Student: The target is the MGS-like domain of the carbamoyl phosphate synthase large chain from Macrococcus caseolyticus, and the binder is a nanobody.
Target sequence: LQVKDHGTVLITVADKDKAEALGLAKRFHEVGYRIMATSGTAKLLKENDIPVVEVSKIGNEFNLLDVIRDGHVQIVINTMTKGKQIERDGFQIRRDSVDNGVPCLTSLDTARALLEVIESMTFNMNQM
Starting nanobody: EVQLVESGGGLVQAGGSLRLSCVASGIIDIDYAMAWYRQPPGNERDWVATIIRNIQLYADSVKGRFTVSRDNAKNTLYLQMNSLEPEDTATYYCWDDFNLIWGQGTLVTVSS

Here is the predicted structure of the unmutated complex.
């Protein structure tokens, strides 16, 4: 298992993906990840009793890029793809993730498959 | 900009094999995911496989039969498809997660 129990997943997804992302966030939380999310996603998670730390959008002090650069984020899930400003922000998120060695996934299919691997390794290796 | 070109599709008998290639026309970032998707006739695109760094991830329907790989020197993503079934018939698309671009697709037809 290459992922630590005190790891963090940062989730920032488009509105259409929020329902599926909620399910993934619950499962990440169950295997020991801390969840960070931007405001819309964080609101949904809070409404469903999932512990989440809200992070600011790019342009504000202590934003999501600062969190990625901090070195505690192990996985970024970002599905936002439309609009020129959103496109520029998405590109910077992906770039900073690579520069800091953090996988950045833009597909919930890939994120789900990765989570399944993590769940298998976690339950096989120890008592949670 | 970067363009993706798939090749290797064709008609194959059930049980057969094909190897698909996806060549990038520019520099791709190997630290980001690349993926294969497929679109069966009359259906939406379905995820098939992803490679990110050294991790290969597969849809349940293709596990054990398909292998995704990448040759970084050639800027090429591969999909080795073994034990093909008629249900694998689809147009296969390459996806670059960093640049958010699709290839043009390559048609795979598996006859029974």
């Amino acid at each position: 298992l290459q992922v630590k129990d005190h790891g963090t997943v940062l989730i920032t997804v488009a509105d259409k993906d929020k329902a599926e992302a909620l399910g993934l966030a619950k499962r990440f939380h169950e295997v020991g990840y801390r969840i960070m999310a931007t405001s819309g996603t964080a609101k949904l998670l809070k409404e469903n009793d999932i512990p989440v730390v809200e992070v600011s959008k790019i342009g504000n002090e202590f934003n999501l890029l600062d969190v990625i650069r901090d070195g505690h984020v192990q996985i970024v899930i970002n599905t936002m793809t439309k609009g020129k400003q959103i496109e520029r922000d998405g590109f910077q998120i992906r770039r900073d993730s690579v520069d800091n060695g953090v996988p950045c996934l833009t597909s919930l299919d890939t994120a789900r498959a990765l989570l399944e691997v993590i769940e298998s390794m976690t339950f096989n290796m120890n008592q949670m | 900009e970067v363009q993706l070109v798939e090749s290797g599709g064709g008609l194959v008998q059930a049980g057969g094999s094909l190897r698909l290639s996806c060549v990038a026309s520019g520099i791709i970032d190997i630290d980001y995911a690349m993926a294969w998707y497929r679109q069966p006739p009359g259906n939406e695109r379905d995820w098939v496989a992803t490679i990110i760094r050294n991790i290969q991830l597969y849809a349940d329907s293709v596990k054990g039969r398909f292998t995704v790989s990448r040759d970084n020197a050639k800027n090429t993503l591969y999909l080795q498809m073994n034990s093909l079934e008629p249900e694998d018939t689809a147009t296969y698309y390459c996806w670059d997660d960093f640049n958010l671009i699709w290839g043009q697709g390559t048609l795979v037809t598996v006859s029974s």
Numbering simply runs along each chain as shown. How does the starting design sit?

Tutor: It spans target helix residues around Arg94 and Ala113 and the loop between them. In CDR3, binder Phe98 packs against target Arg94 and Arg95 while its backbone hydrogen-bonds to Arg94. Binder Asp97 hydrogen-bonds to target Thr106, and Leu100 packs on Arg94 and Thr106. In CDR2, Thr50 hydrogen-bonds to target Thr110, Ile52 meets Pro103, Arg53 reaches the backbone of Gly101, and Leu57 lies on Ala113 and Leu114. Binder Tyr32 covers target Val98, and framework residues Tyr37 and Trp47 add contacts with Ser107 and with Asp109 and Ala113. All of this, the structures and the effects of every swap, is a structural model's prediction: likely, but not verified by experiment.

Student: Take tyrosine in place of Phe98 in CDR3. What does that do?

Tutor: Predicted binding is reduced, so the starting design remains the current lead. Phe98 packs on target Arg94 and Arg95, but the variant has no dependable modelled placement. Perhaps the added hydroxyl suits this packed spot poorly.

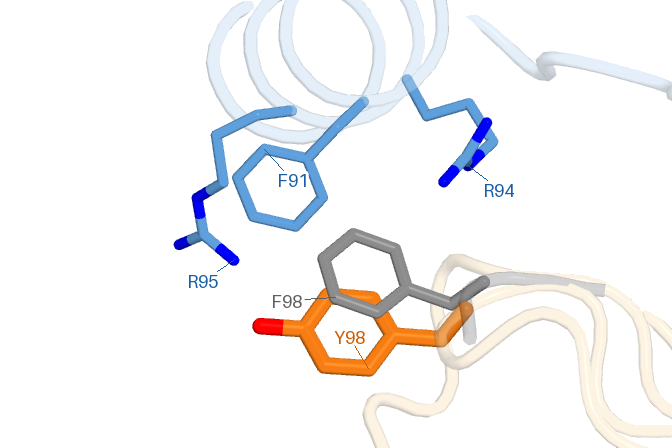
Tyrosine in place of Phe98, with the old side chain gray, the new one orange and target residues Phe91, Arg94 and Arg95 blue, laid onto the earlier design's pose. In every panel, a dashed line is a polar contact in that particular model; the text goes by what most predictions agree on, which may be fewer bonds.

Student: And aspartate in place of Phe98?

Tutor: Predicted binding is essentially unchanged, and the lead keeps Phe98. The aromatic packing goes, but Asp98 forms a salt bridge with target Arg95. Opposite charges probably make up for the lost packing. Elsewhere, binder Asn54 and Ile55 pick up contacts with target Leu1.

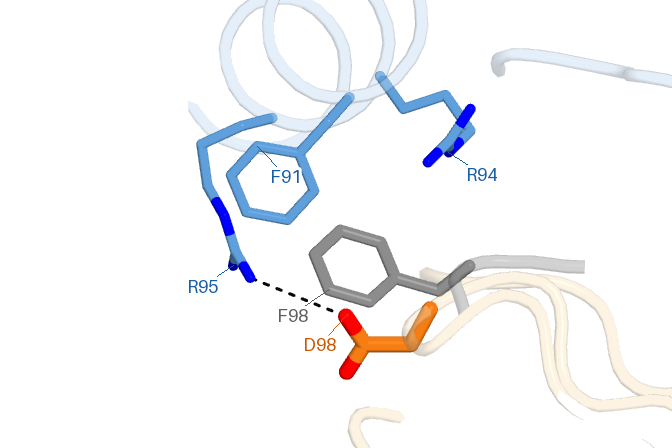
Aspartate in place of Phe98, shown with target residues Phe91, Arg94 and Arg95.

Student: Now CDR2: proline in place of Leu57, which packs on target Ala113 and Leu114?

Tutor: This swap is computed to be unfavorable, and the lead stands. The model no longer settles on a placement, so the packing on Ala113 and Leu114 can't be counted on. Proline's smaller, rigid ring may be a poor substitute for leucine's flexible side chain.

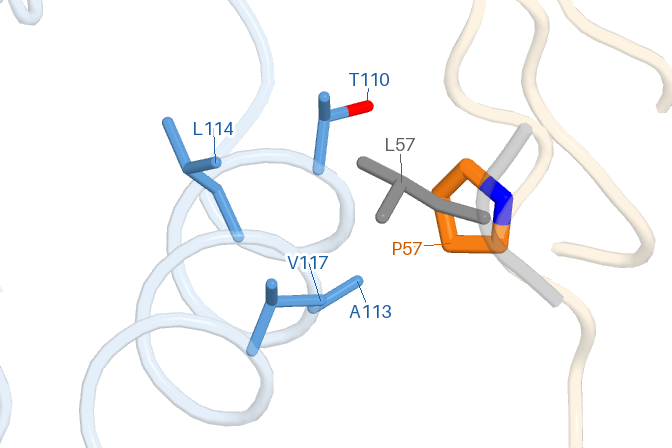
Proline in place of Leu57, shown with target residues Thr110, Ala113, Leu114 and Val117.

Student: What about glutamate in place of Thr50, also in CDR2?

Tutor: The variant is a poorer predicted binder, and Thr50 stays. Threonine both touches and hydrogen-bonds to target Thr110; with glutamate, no reliable arrangement emerges. A longer, charged side chain is likely harder to fit where a small polar one sat.

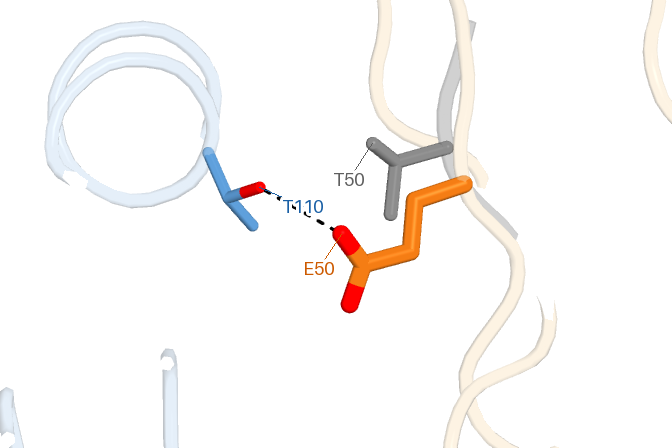
Glutamate in place of Thr50, shown with target residue Thr110.

Student: Back to position 57, with a closer relative: isoleucine in place of Leu57?

Tutor: Even this one is predicted to be damaging, and the lead is unchanged. Leucine's contacts with target Ala113 and Leu114 give way to an unsettled pose. Since isoleucine is just as greasy, side-chain shape probably matters here as well as hydrophobicity.

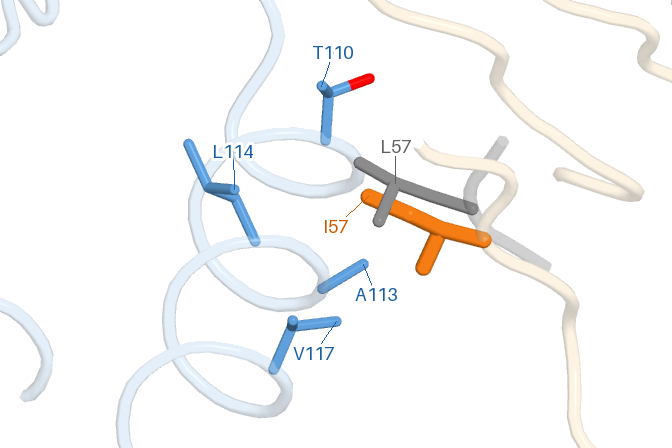
Isoleucine in place of Leu57, shown with target residues Thr110, Ala113, Leu114 and Val117.

Student: And serine in place of Phe98?

Tutor: Predicted binding drops, so Phe98 remains. The packing on target Arg94 and Arg95 has no dependable replacement in the model. Serine is small and uncharged, so it probably offers neither phenylalanine's bulk nor aspartate's attraction to arginine.

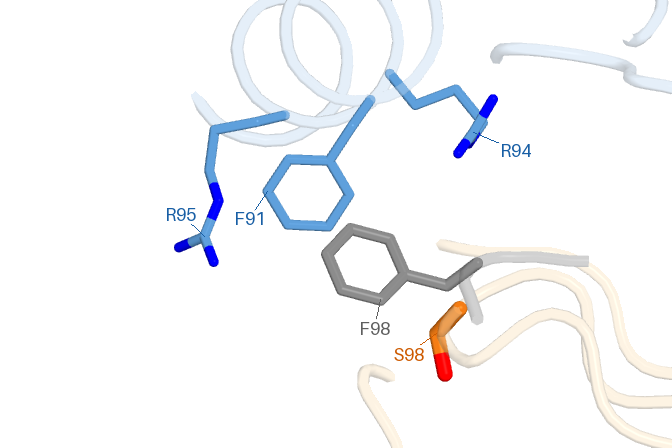
Serine in place of Phe98, shown with target residues Phe91, Arg94 and Arg95.

Student: Then a larger aromatic, tryptophan in place of Phe98?

Tutor: That is a poorer predicted binder too, and the lead holds. Tryptophan keeps the aromatic character, yet the model finds no trustworthy position for it against the arginines. Its extra size is a plausible reason.

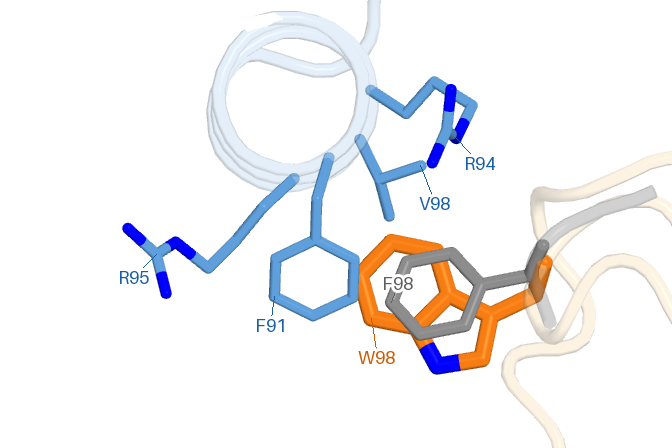
Tryptophan in place of Phe98, shown with target residues Phe91, Arg94, Arg95 and Val98.

Student: Next, leucine in place of Ile52, the CDR2 residue that packs on target Pro103?

Tutor: Predicted binding is improved, and this variant becomes the current lead. Oddly, the contacts don't show why: Ile52 packs on Pro103, whereas Leu52 makes only light contact with Pro103 and Leu105. The greasy character is kept, but the source of the gain stays open.

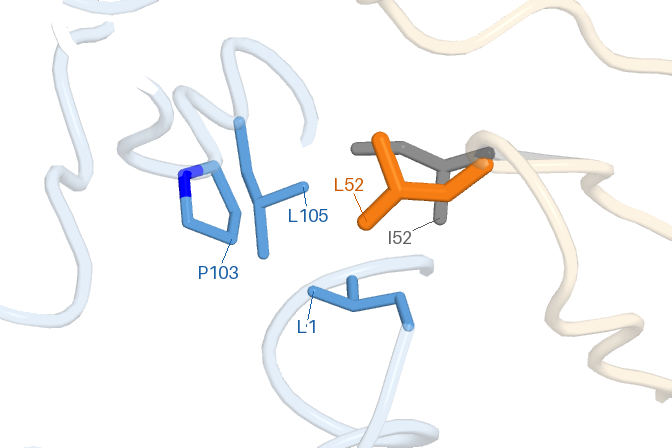
Leucine in place of Ile52, shown with target residues Leu1, Pro103 and Leu105.

Student: Now two swaps together on that lead: isoleucine in place of Leu52, which restores the starting residue, and glycine in place of Leu100 in CDR3?

Tutor: The pair is computed to be unfavorable, so the lead keeps both leucines. Ile52 regains its packing on target Pro103, but Leu100's contacts with Met80, Arg94 and Thr106 shrink to a slight touch on Met80. Binder Asp97 also loses its hydrogen bond to the backbone of Thr106. Glycine's missing side chain likely contributes, though the pair can't separate the two effects.

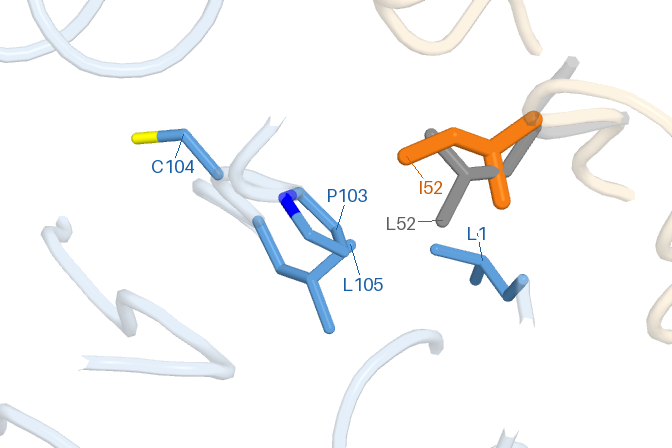
Isoleucine in place of Leu52, from the variant that also carries glycine in place of Leu100, shown with target residues Leu1, Pro103, Cys104 and Leu105.

Student: In CDR1, what about alanine in place of Tyr32, which packs on target Val98?

Tutor: The swap is predicted to be advantageous, and it gives a new current lead. Ala32 only grazes Val98, but binder Asp29 now forms a salt bridge with target Arg95, and Leu100 reaches Thr81. Perhaps the smaller residue leaves room for a better overall fit.

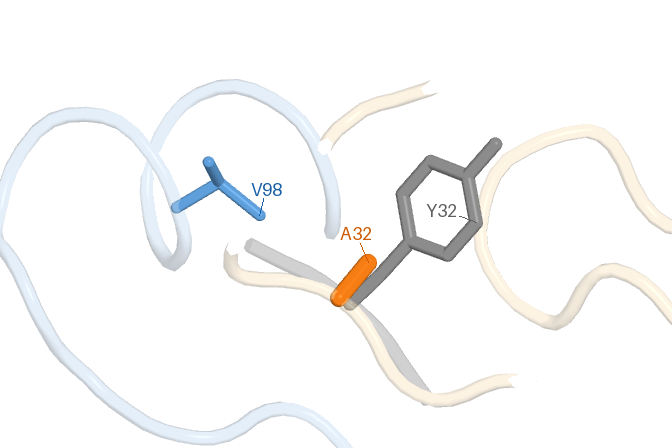
Alanine in place of Tyr32, shown with target residue Val98.

Student: With the lead changed, does tyrosine in place of Phe98 look any different?

Tutor: It is now a much poorer predicted binder, and the lead stays put. In this lead, Phe98 packs on target Phe91, Arg94, Arg95 and Val98, with its backbone bonded to Arg94. Tyr98 keeps only Arg95 and Val98, and the Asp29 salt bridge with Arg95 disappears. Again, the extra hydroxyl may be unwelcome in a mostly greasy contact.

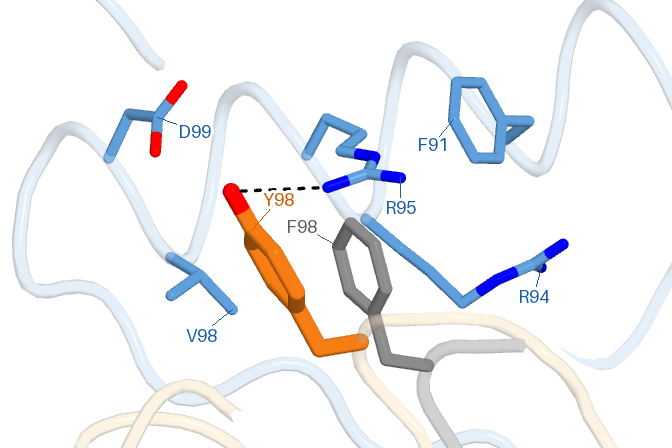
Tyrosine in place of Phe98 on the newer lead, shown with target residues Phe91, Arg94, Arg95, Val98 and Asp99.

Student: And glutamine in place of Phe98?

Tutor: Predicted binding falls sharply, so Phe98 is retained. The backbone hydrogen bond to target Arg94 survives, but the side-chain packing vanishes, as does the Asp29 salt bridge. Binder Arg53 gains contact with Pro103, evidently too little to compensate. Glutamine is polar but uncharged, so it likely replaces neither the ring nor a salt bridge.

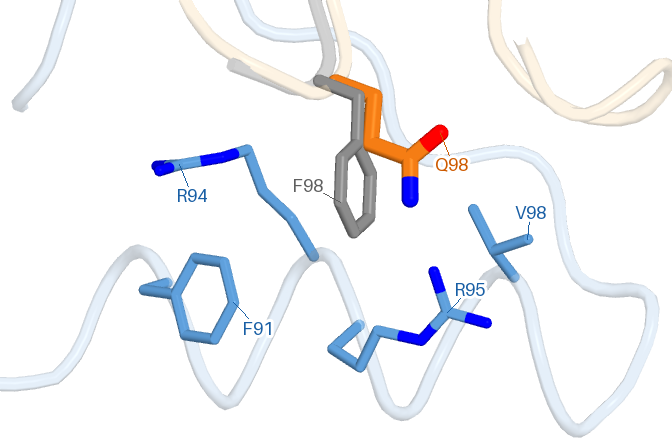
Glutamine in place of Phe98, shown with target residues Phe91, Arg94, Arg95 and Val98.

Student: Next door, leucine in place of Asp97?

Tutor: This is predicted to be severely damaging, and the lead is kept. Asp97 hydrogen-bonds to target Thr106, including its backbone, and the variant settles into no clear pose. Leucine's side chain can't hydrogen-bond, which probably explains much of the loss.

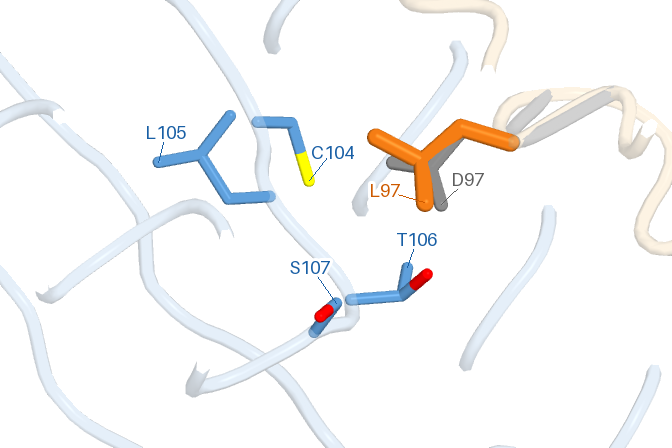
Leucine in place of Asp97, laid onto the earlier design's pose, shown with target residues Cys104, Leu105, Thr106 and Ser107.

Student: Another pair: glycine in place of Asp31 in CDR1, and tyrosine in place of Asn99 in CDR3?

Tutor: Together they make a better predicted binder, and the variant takes over as the current lead. The contacts offer no explanation: position 31 brushes target Val98 before and after, and position 99 has no lasting target contact either way. Nor can the gain be assigned to one swap.

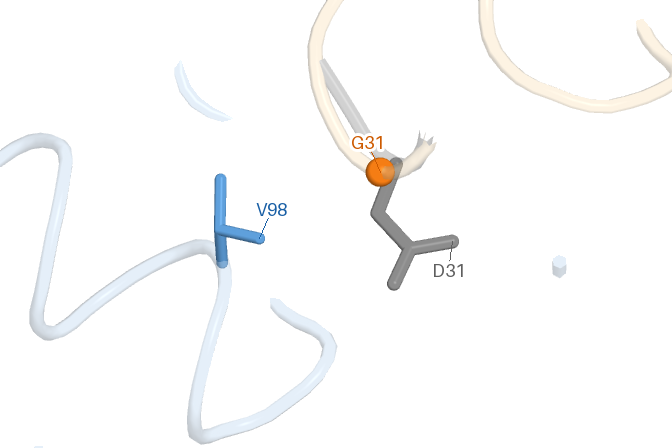
Glycine in place of Asp31, from the variant that also carries tyrosine in place of Asn99, shown with target residue Val98.

Student: What of glutamine in place of Leu100?

Tutor: It is predicted to be tolerated, with binding about level, so the lead keeps Leu100. Leucine packs on target Thr81, Arg94 and Thr106; Gln100 keeps Arg94 and hydrogen-bonds to Thr106. That new polar contact may offset losses elsewhere, including binder Tyr37's hydrogen bond to Ser107.

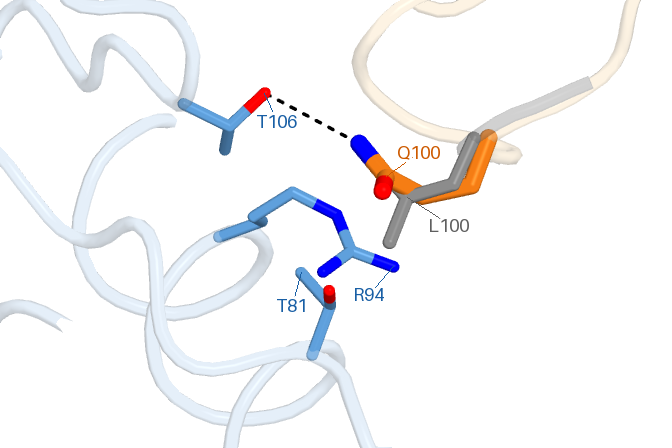
Glutamine in place of Leu100, shown with target residues Thr81, Arg94 and Thr106.

Student: And aspartate in place of Leu57?

Tutor: Predicted binding is strongly reduced, and the lead is unchanged. Leu57's packing on target Ala113 and Leu114 gives way to an unresolved pose. A negative charge is likely a bad match for this greasy patch, with target Glu116 nearby.

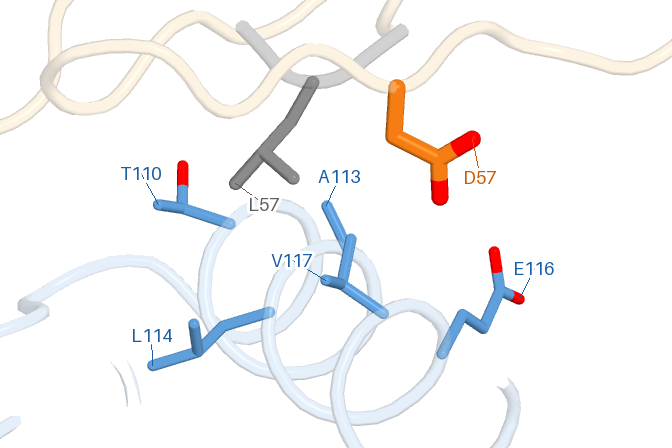
Aspartate in place of Leu57, shown with target residues Thr110, Ala113, Leu114, Glu116 and Val117.

Student: So which design finishes best, and what does this target want?

Tutor: The best is the lead carrying Leu52, Ala32, Gly31 and Tyr99, a far better predicted binder than the start.
Final nanobody: EVQLVESGGGLVQAGGSLRLSCVASGIIDIGAAMAWYRQPPGNERDWVATILRNIQLYADSVKGRFTVSRDNAKNTLYLQMNSLEPEDTATYYCWDDFYLIWGQGTLVTVSS

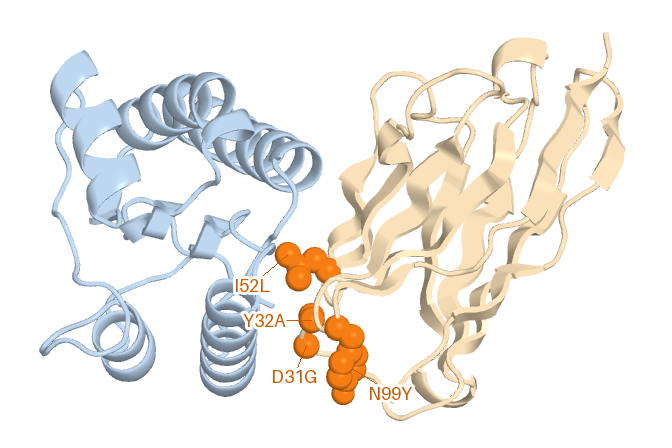
The whole final complex, with the target pale blue, the binder pale orange and the side chains that differ from the start as orange spheres.

The predictions favor phenylalanine at position 98, against target Phe91, Arg94, Arg95 and Val98. Aspartate matched it in the starting design, but tyrosine, tryptophan, serine and glutamine all fell short. Position 97 wants a hydrogen-bonding side chain for Thr106, not a greasy one. Position 57 wants leucine itself on Ala113 and Leu114; proline, isoleucine and aspartate all did worse. Position 50 favors small, polar threonine beside Thr110 over glutamate.

Leucine is preferred at 52 for reasons the contacts leave unclear. At 100, leucine and glutamine look equivalent, while glycine is doubtful, having been tried only alongside another swap. Alanine at 32 goes with an Asp29 salt bridge to Arg95, which seems worth preserving. Gly31 and Tyr99 helped only as a pair, so neither earns separate credit. Finally, avoid adding negative charge near target Glu116, where binder Asp60 already sits close with the same charge.